The target was a DoxX family membrane protein from Actinomycetes: MNLTHAPLRAATGAFILNSGLTKLGADETTAQQLHGFASTAYPQFKDIEAGRFVKMVGIGEVALGTALLTPKVPSAIVGTALAGFGVGLLGLYARVPGLRQPGSIRPTEDGVPIAKDVWLVGAGATLGLQGFLNGTKRAARRTARKVGSAAETAHDALPF

The starting design was a 73-residue minibinder: LKEFLRRDARMLRRMLSEDGSDRVIIAKFAVPFADFVLTILEYDDDDDDEETEELRREVEELRRMAEEILRRA

The two are predicted to dock like this:
Amino acid sequence: MNLTHAPLRAATGAFILNSGLTKLGADETTAQQLHGFASTAYPQFKDIEAGRFVKMVGIGEVALGTALLTPKVPSAIVGTALAGFGVGLLGLYARVPGLRQPGSIRPTEDGVPIAKDVWLVGAGATLGLQGFLNGTKRAARRTARKVGSAAETAHDALPF
Amino acid sequence: LKEFLRRDARMLRRMLSEDGSDRVIIAKFAVPFADFVLTILEYDDDDDDEETEELRREVEELRRMAEEILRRA
């Protein structure tokens, strides 16, 4: 894991993991609220029972949070997944009435938690994508294919 | 941390086993979930510990179950 990404991955990973675990334990009332919220923004979710919907979201969040907290997983992979999650939250923030003040992008009291999540996820996704670009270039140069002659070339090259 | 992913895979397998009109929707979610977990495990240190192998096996079975449901739909 890139050391410059470690603090952000730790913070976003712990936050998302806890959020996912909370959703997996949510009671029916909480599940109906969350499902109604999501179905308002994304009507295709109306076909899914609220309890199952919230469990699916919780499962996805646990998986993402676990990956963010796993140092071996490249920031590029988790950053891409985090960006997709952030786009979904941004769509929710934009489409659900009552999360924004009238005529503004500023959050209402109900919208503040979602707005905070969007900013945090966006920052994590940016750093993850940056790590992808840097790590992929370094990994590609160090890949056995670039050094495919390494076992032979090192043997041949060095009496001098 | 892998323990949480294994619990997730087991929960999805249980949800796919239940009769319901939303089995297809859950299967559509389960395939990318399984692929994501398998990708995570591919980048692990290739540890052959029991936890990693159990998770891999359960996620592969989950993927197989989900694909079968989608094939029939």

The site was a mostly helical, hydrophobic surface centred on target Met56, Ile59, Val62, Ala63 and Ala67. The target's charged Asp47, Glu49 and Arg52 lay at one end, and its loop from Thr70 to Pro74 at the other. The binder covered this surface with the first two of its three helices.

All structures, and all judgments of whether a mutation strengthened, weakened or preserved binding, were computed rather than measured. Each candidate was made from the best design so far, called the template, and compared with it. Mutations always refer to the binder.

## Candidate 1: positions 1 and 40

The p.Leu1Met + p.Ile40Gln variant was expected to bind more weakly than the template. Leu1 had rested on target Leu69, and Ile40 on target Ala67 and Val73, but the variant could not be placed reliably. A polar amide may have suited that nonpolar patch poorly, though neither mutation was tested alone.

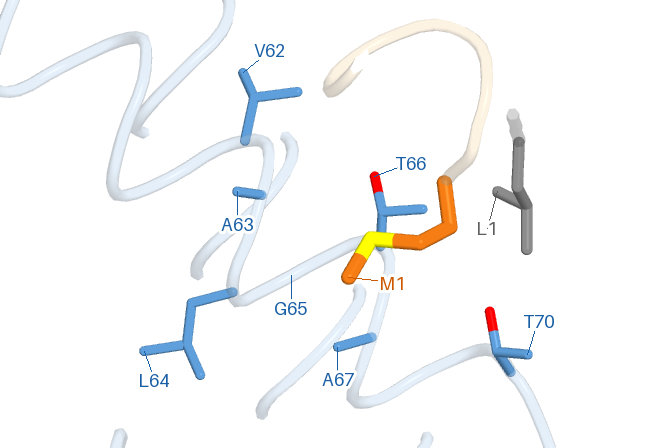
p.Leu1Met overlaid on the template near target Thr66 and Thr70, with the old side chain gray, the new one orange and target residues blue. Only one of the repeated predictions is pictured each time, with dashes for its possible hydrogen bonds; the description keeps to bonds found in a majority of the models.

## Candidate 2: position 29

Set against the template, p.Phe29Arg was a far weaker binder in the prediction. Phe29, in helix 2, had lain against target Met56 and Ile59. Arginine gave no dependable bound structure, plausibly because it removed the ring and brought a charge onto hydrophobic side chains.

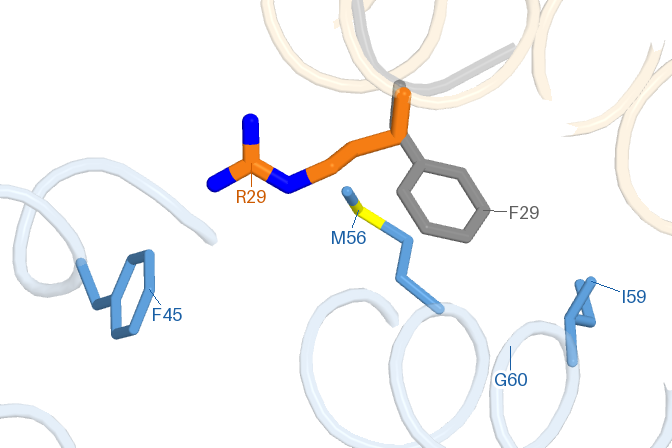
p.Phe29Arg overlaid on the template beside target Met56, Ile59 and Gly60.

## Candidate 3: positions 15 and 33

When p.Met15Phe + p.Phe33Trp was assessed, it was computed to bind less strongly than the template. Met15 had contacted target Arg52 and Lys55, and Phe33 target Ile59 and Ala63. Both replacements added bulk and may have crowded the interface, but the modelled complex was too uncertain to show this.

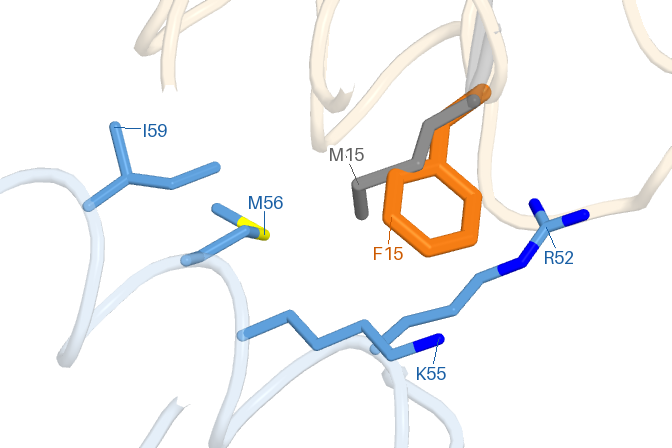
p.Met15Phe superposed on the template near target Arg52, Lys55 and Met56.

## Candidate 4: position 29

Relative to the template, p.Phe29Leu made a much poorer predicted binder. No trustworthy arrangement replaced the ring's contacts with target Met56 and Ile59. Since hydrophobic leucine fared badly, as arginine had, the position probably depended on phenylalanine's size and flat shape.

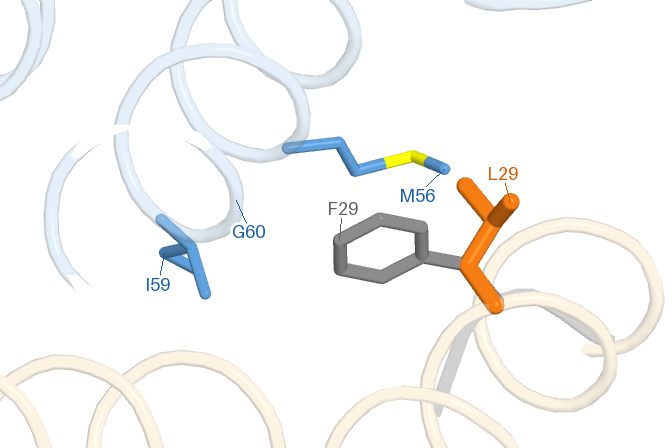
p.Phe29Leu laid onto the template beside target Met56, Ile59 and Gly60.

## Candidate 5: positions 11 and 43

Weaker binding than the template's was predicted for p.Met11Lys + p.Tyr43Phe. Met11 had sat among target Leu24, Lys55 and Ile59, and Tyr43 against target Pro74 and Ile77; the new contacts were unresolved. Lysine would have put a positive charge beside another lysine and two hydrophobic residues, a possible cost that this pair did not isolate.

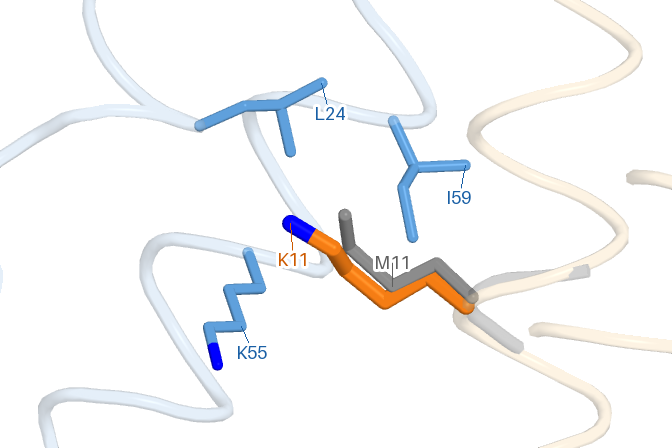
p.Met11Lys overlaid on the template among target Leu24, Lys55 and Ile59.

## Candidate 6: positions 12 and 33

The p.Leu12Phe + p.Phe33Val variant was modelled as a weaker binder than the template. Both original residues had touched target Ile59, with Phe33 also reaching target Ala63. The variant found no clear placement, suggesting that a ring added on helix 1 could not replace one removed from helix 2.

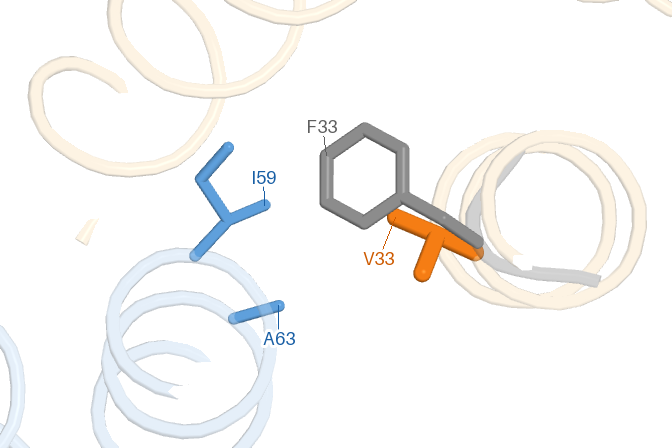
p.Phe33Val superposed on the template by target Ile59 and Ala63.

## Candidate 7: position 5

With p.Leu5Tyr, computed binding fell below that of the template. Leu5 had fitted against target Ala63 and Thr66. Those small residues let a partner helix come close, perhaps leaving too little room for tyrosine, although the variant's geometry remained uncertain.

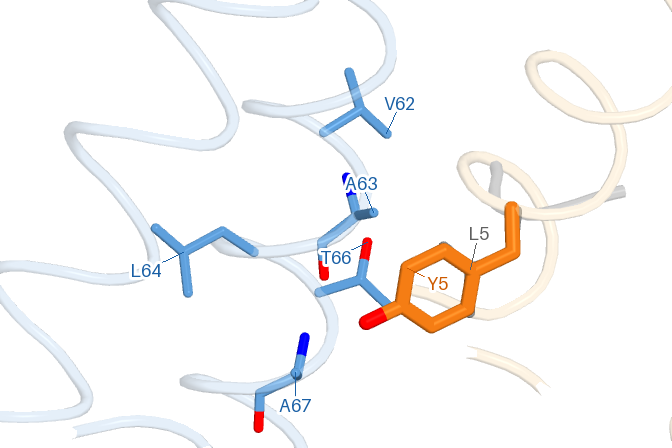
p.Leu5Tyr laid onto the template near target Ala63 and Thr66.

## Candidate 8: position 15

The p.Met15Leu mutation made the design a far poorer predicted binder than the template. Met15 had run alongside target Arg52 and Lys55, and leucine yielded no convincing complex. Flexible, unbranched methionine may have followed those long side chains better than either leucine or the phenylalanine of candidate 3.

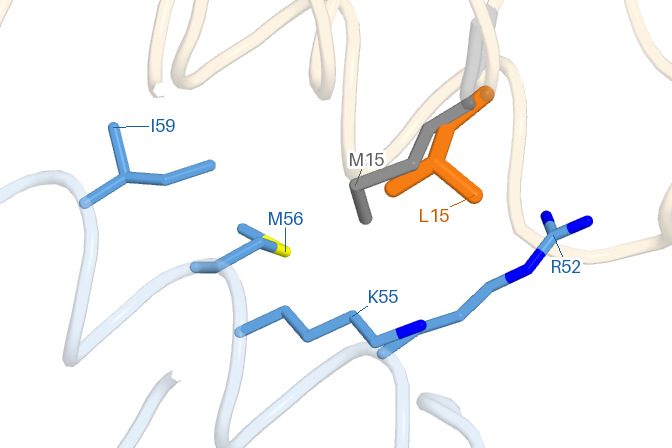
p.Met15Leu overlaid on the template beside target Arg52 and Lys55.

## Candidate 9: positions 20 and 39

The p.Gly20Pro + p.Thr39Val variant was expected to bind far more strongly than the template. Thr39 had only grazed target Ile77, whereas valine, with a methyl in place of the hydroxyl, packed against it. Binder Phe29 also gained contact with target Gly60, and binder Tyr43 with target Val73.

Position 20 had no lasting target contact before or after, but proline may have stiffened the loop between the binding helices. The two contributions could not be separated, and both mutations were carried forward.

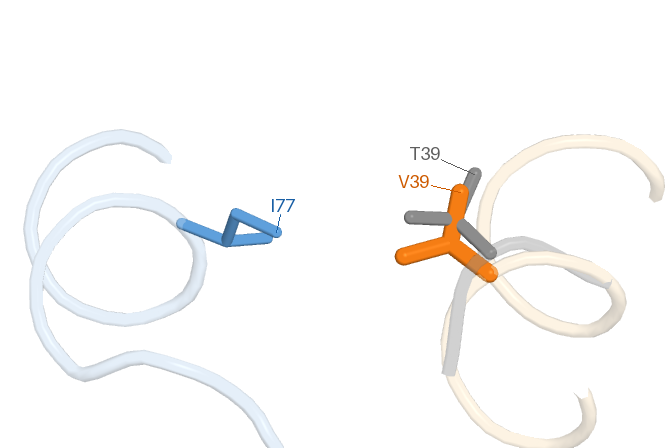
p.Thr39Val beside target Ile77.

## Candidate 10: positions 12 and 22

Against the new template, p.Leu12Phe + p.Asp22Gln was a much weaker binder in the model. Leu12 had touched target Ile59, while Asp22 had contacted target Ile48 and formed a salt bridge with target Arg52. The variant's position was poorly defined. Neutral glutamine could not keep the salt bridge, but extra bulk at position 12 may also have contributed.

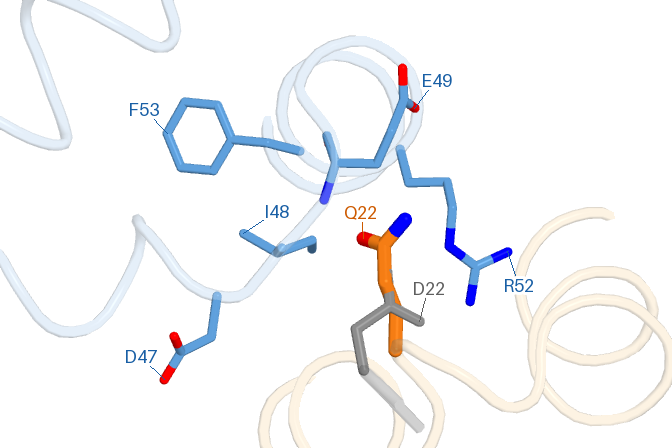
p.Asp22Gln superposed on the template near target Ile48, Glu49 and Arg52.

## Candidate 11: position 26

On assessment, p.Ile26Leu was predicted to bind far less strongly than the template. Ile26 had nestled against target Ile48 and Met56, and no reliable fit emerged for leucine. The two side chains differ only in branching, so shape probably mattered here beyond hydrophobicity.

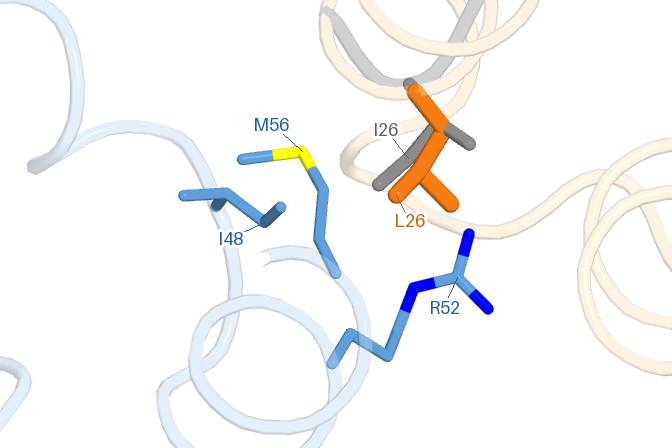
p.Ile26Leu laid onto the template among target Ile48, Arg52 and Met56.

## Candidate 12: position 43

Relative to the template, p.Tyr43Phe left predicted binding about the same. Both rings lay against target Val73, Pro74 and Ile77, suggesting that the hydroxyl added little. The template kept tyrosine.

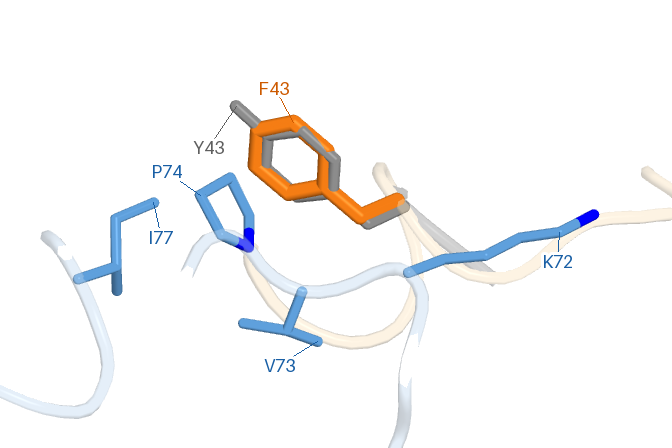
p.Tyr43Phe with target Lys72, Val73, Pro74 and Ile77.

## Candidate 13: position 4

Stronger binding than the template's was expected for p.Phe4Tyr. Tyrosine kept phenylalanine's contacts with target Leu17, Leu21 and Val62, while binder Leu1 lost a contact with target Thr66. The contacts did not explain the gain. Tyr4 became part of the template.

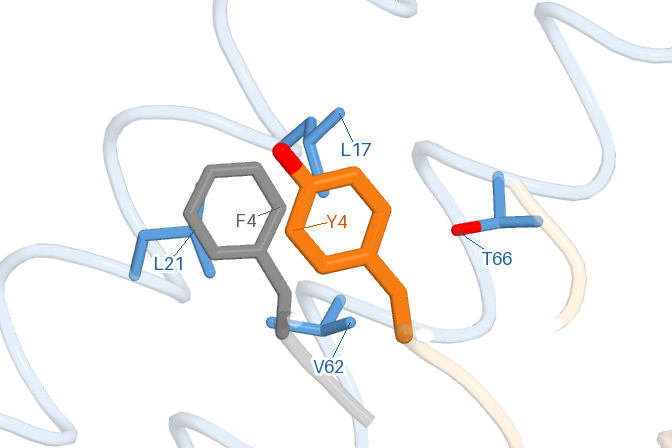
p.Phe4Tyr with target Leu17, Leu21 and Val62.

## Candidate 14: positions 19 and 44

Compared with the template, p.Asp19Asn + p.Asp44Arg was a far weaker predicted binder. Asn19 packed against and hydrogen-bonded to target Arg52, which Asp19 had only brushed, while Arg44 largely gave up Asp44's contact with target Thr70. Elsewhere the binder gained contacts with target Met56 and Thr66, but its Met15 lost a backbone hydrogen bond to target Arg52, and its Ile40 left target Val73.

Both mutations made the binder less negative, near target Arg52 and Lys72 respectively, which may have outweighed the added contacts.

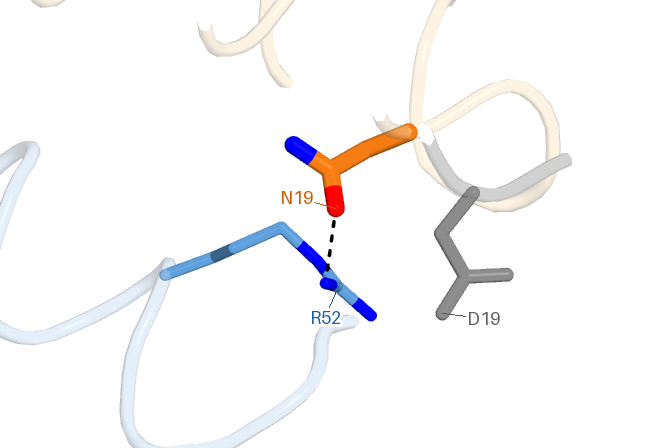
p.Asp19Asn beside target Arg52.

## Candidate 15: position 8

The p.Asp8Phe variant was computed to bind much less strongly than the template. Despite its charge, Asp8 had rested on target Ile59 and Val62. Phenylalanine matched their chemistry yet produced no credible complex, perhaps because the gap only accommodated a short side chain.

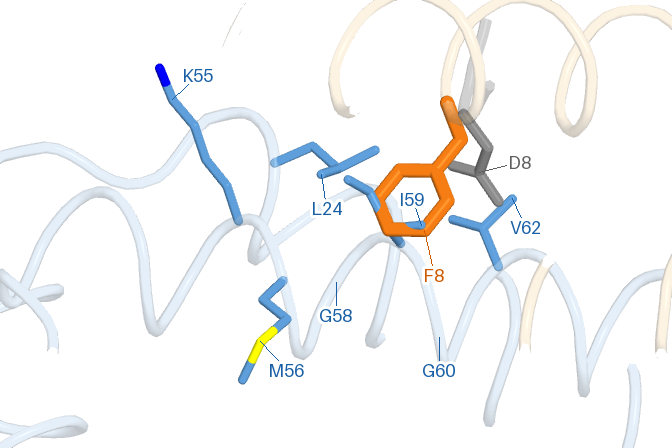
p.Asp8Phe overlaid on the template near target Leu24, Ile59 and Val62.

## Candidate 16: positions 21 and 64

Together, p.Ser21Pro + p.Arg64Glu made a better predicted binder than the template. Ser21 had made no stable target contact, and Pro21 only skimmed target Arg52. Nearby, however, binder Pro20 now met target Arg52, binder Asp22 hydrogen-bonded to the backbone of target Glu49, and binder Ile26 reached target Met56. Binder Met15 lost its backbone hydrogen bond to target Arg52.

A second proline may have settled the loop against the target. Position 64, in helix 3, had no steady contact either way, but an indirect effect could not be excluded. Both mutations were retained.

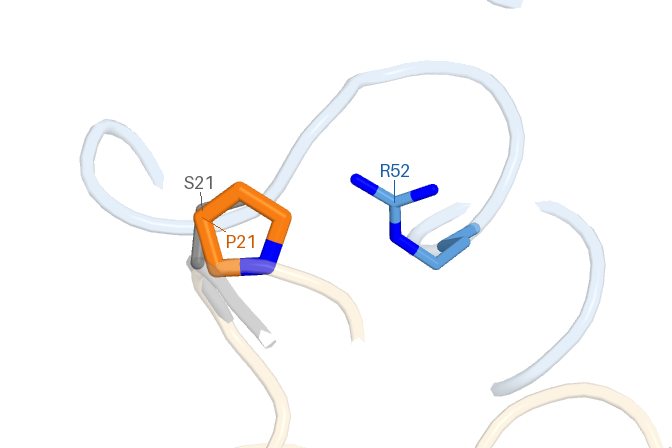
p.Ser21Pro beside target Arg52.

## Candidate 17: positions 12 and 43

The p.Leu12Met + p.Tyr43Trp variant was expected to bind far more weakly than the template. Leu12 had contacted target Ile59, and Tyr43 target Lys72, Val73, Pro74 and Ile77. Tryptophan may have been too large for that corner, or methionine a poor substitute for leucine; without a well-defined complex, the cause stayed open.

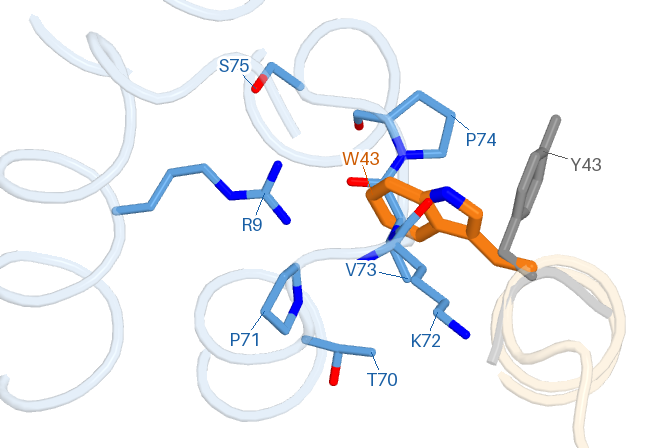
p.Tyr43Trp superposed on the template by target Lys72, Val73 and Pro74.

## Candidate 18: position 44

Set against the template, p.Asp44Glu was modelled as a roughly equivalent binder. Asp44 had leaned on target Thr70, which glutamate scarcely reached. Given candidate 14, negative charge may have mattered more than this contact. The template kept aspartate.

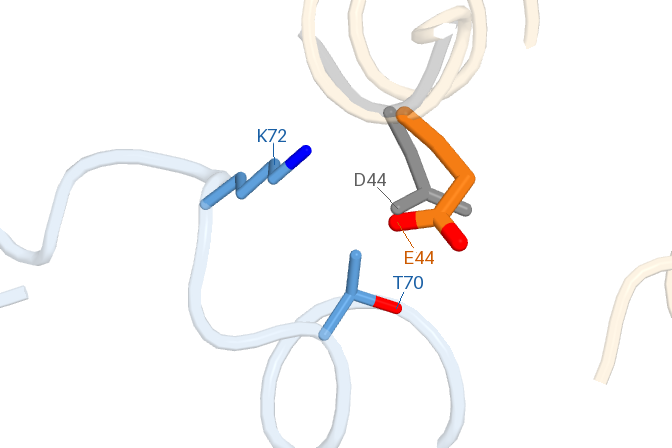
p.Asp44Glu with target Thr70 and Lys72.

## The resulting design

The best design overall was candidate 16: LKEYLRRDARMLRRMLSEDPPDRVIIAKFAVPFADFVLVILEYDDDDDDEETEELRREVEELREMAEEILRRA

It carried p.Phe4Tyr + p.Gly20Pro + p.Ser21Pro + p.Thr39Val + p.Arg64Glu. Its interface was modelled with confidence, and its predicted binding was far stronger than the starting design's.

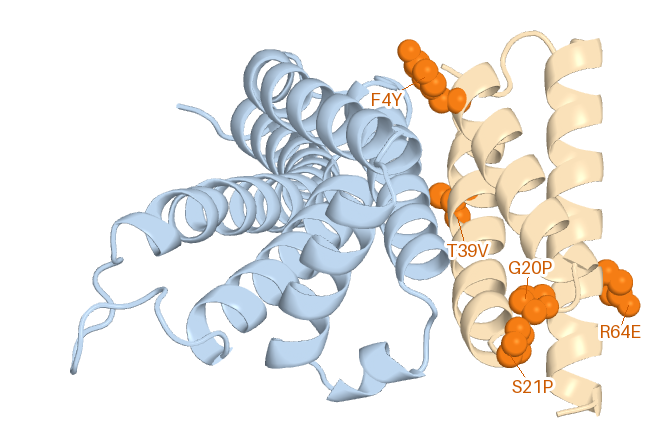
The final complex, with the target pale blue, the binder pale orange and side chains that differ from the start as orange spheres.

## What the target wanted from a binder

The predictions favored a closely fitted hydrophobic face on helix 2. Binder Ile26, Phe29, Phe33, Phe36 and Ile40 covered the target helix from Met56 to Ala67, and binder Val39 met target Ile77. Position 43 accepted tyrosine or phenylalanine. On helix 1, single mutations supported tyrosine at 4, leucine at 5, short aspartate at 8 and flexible methionine at 15.

At the ends of the site, the favored design paired binder Asp22 with target Arg52 and binder Asp46 with target Lys72. It also had loop prolines at 20 and 21, although these, like Val39 and Glu64, were only tested in pairs.

The predictions argued against enlarging positions 5 or 8, removing the ring at 29, and treating leucine as a safe swap at 15 or 26. Less directly, paired mutations counted against polar residues at 11 or 40, tryptophan at 33 or 43, replacing Leu12, and removing negative charge from the loops facing the target.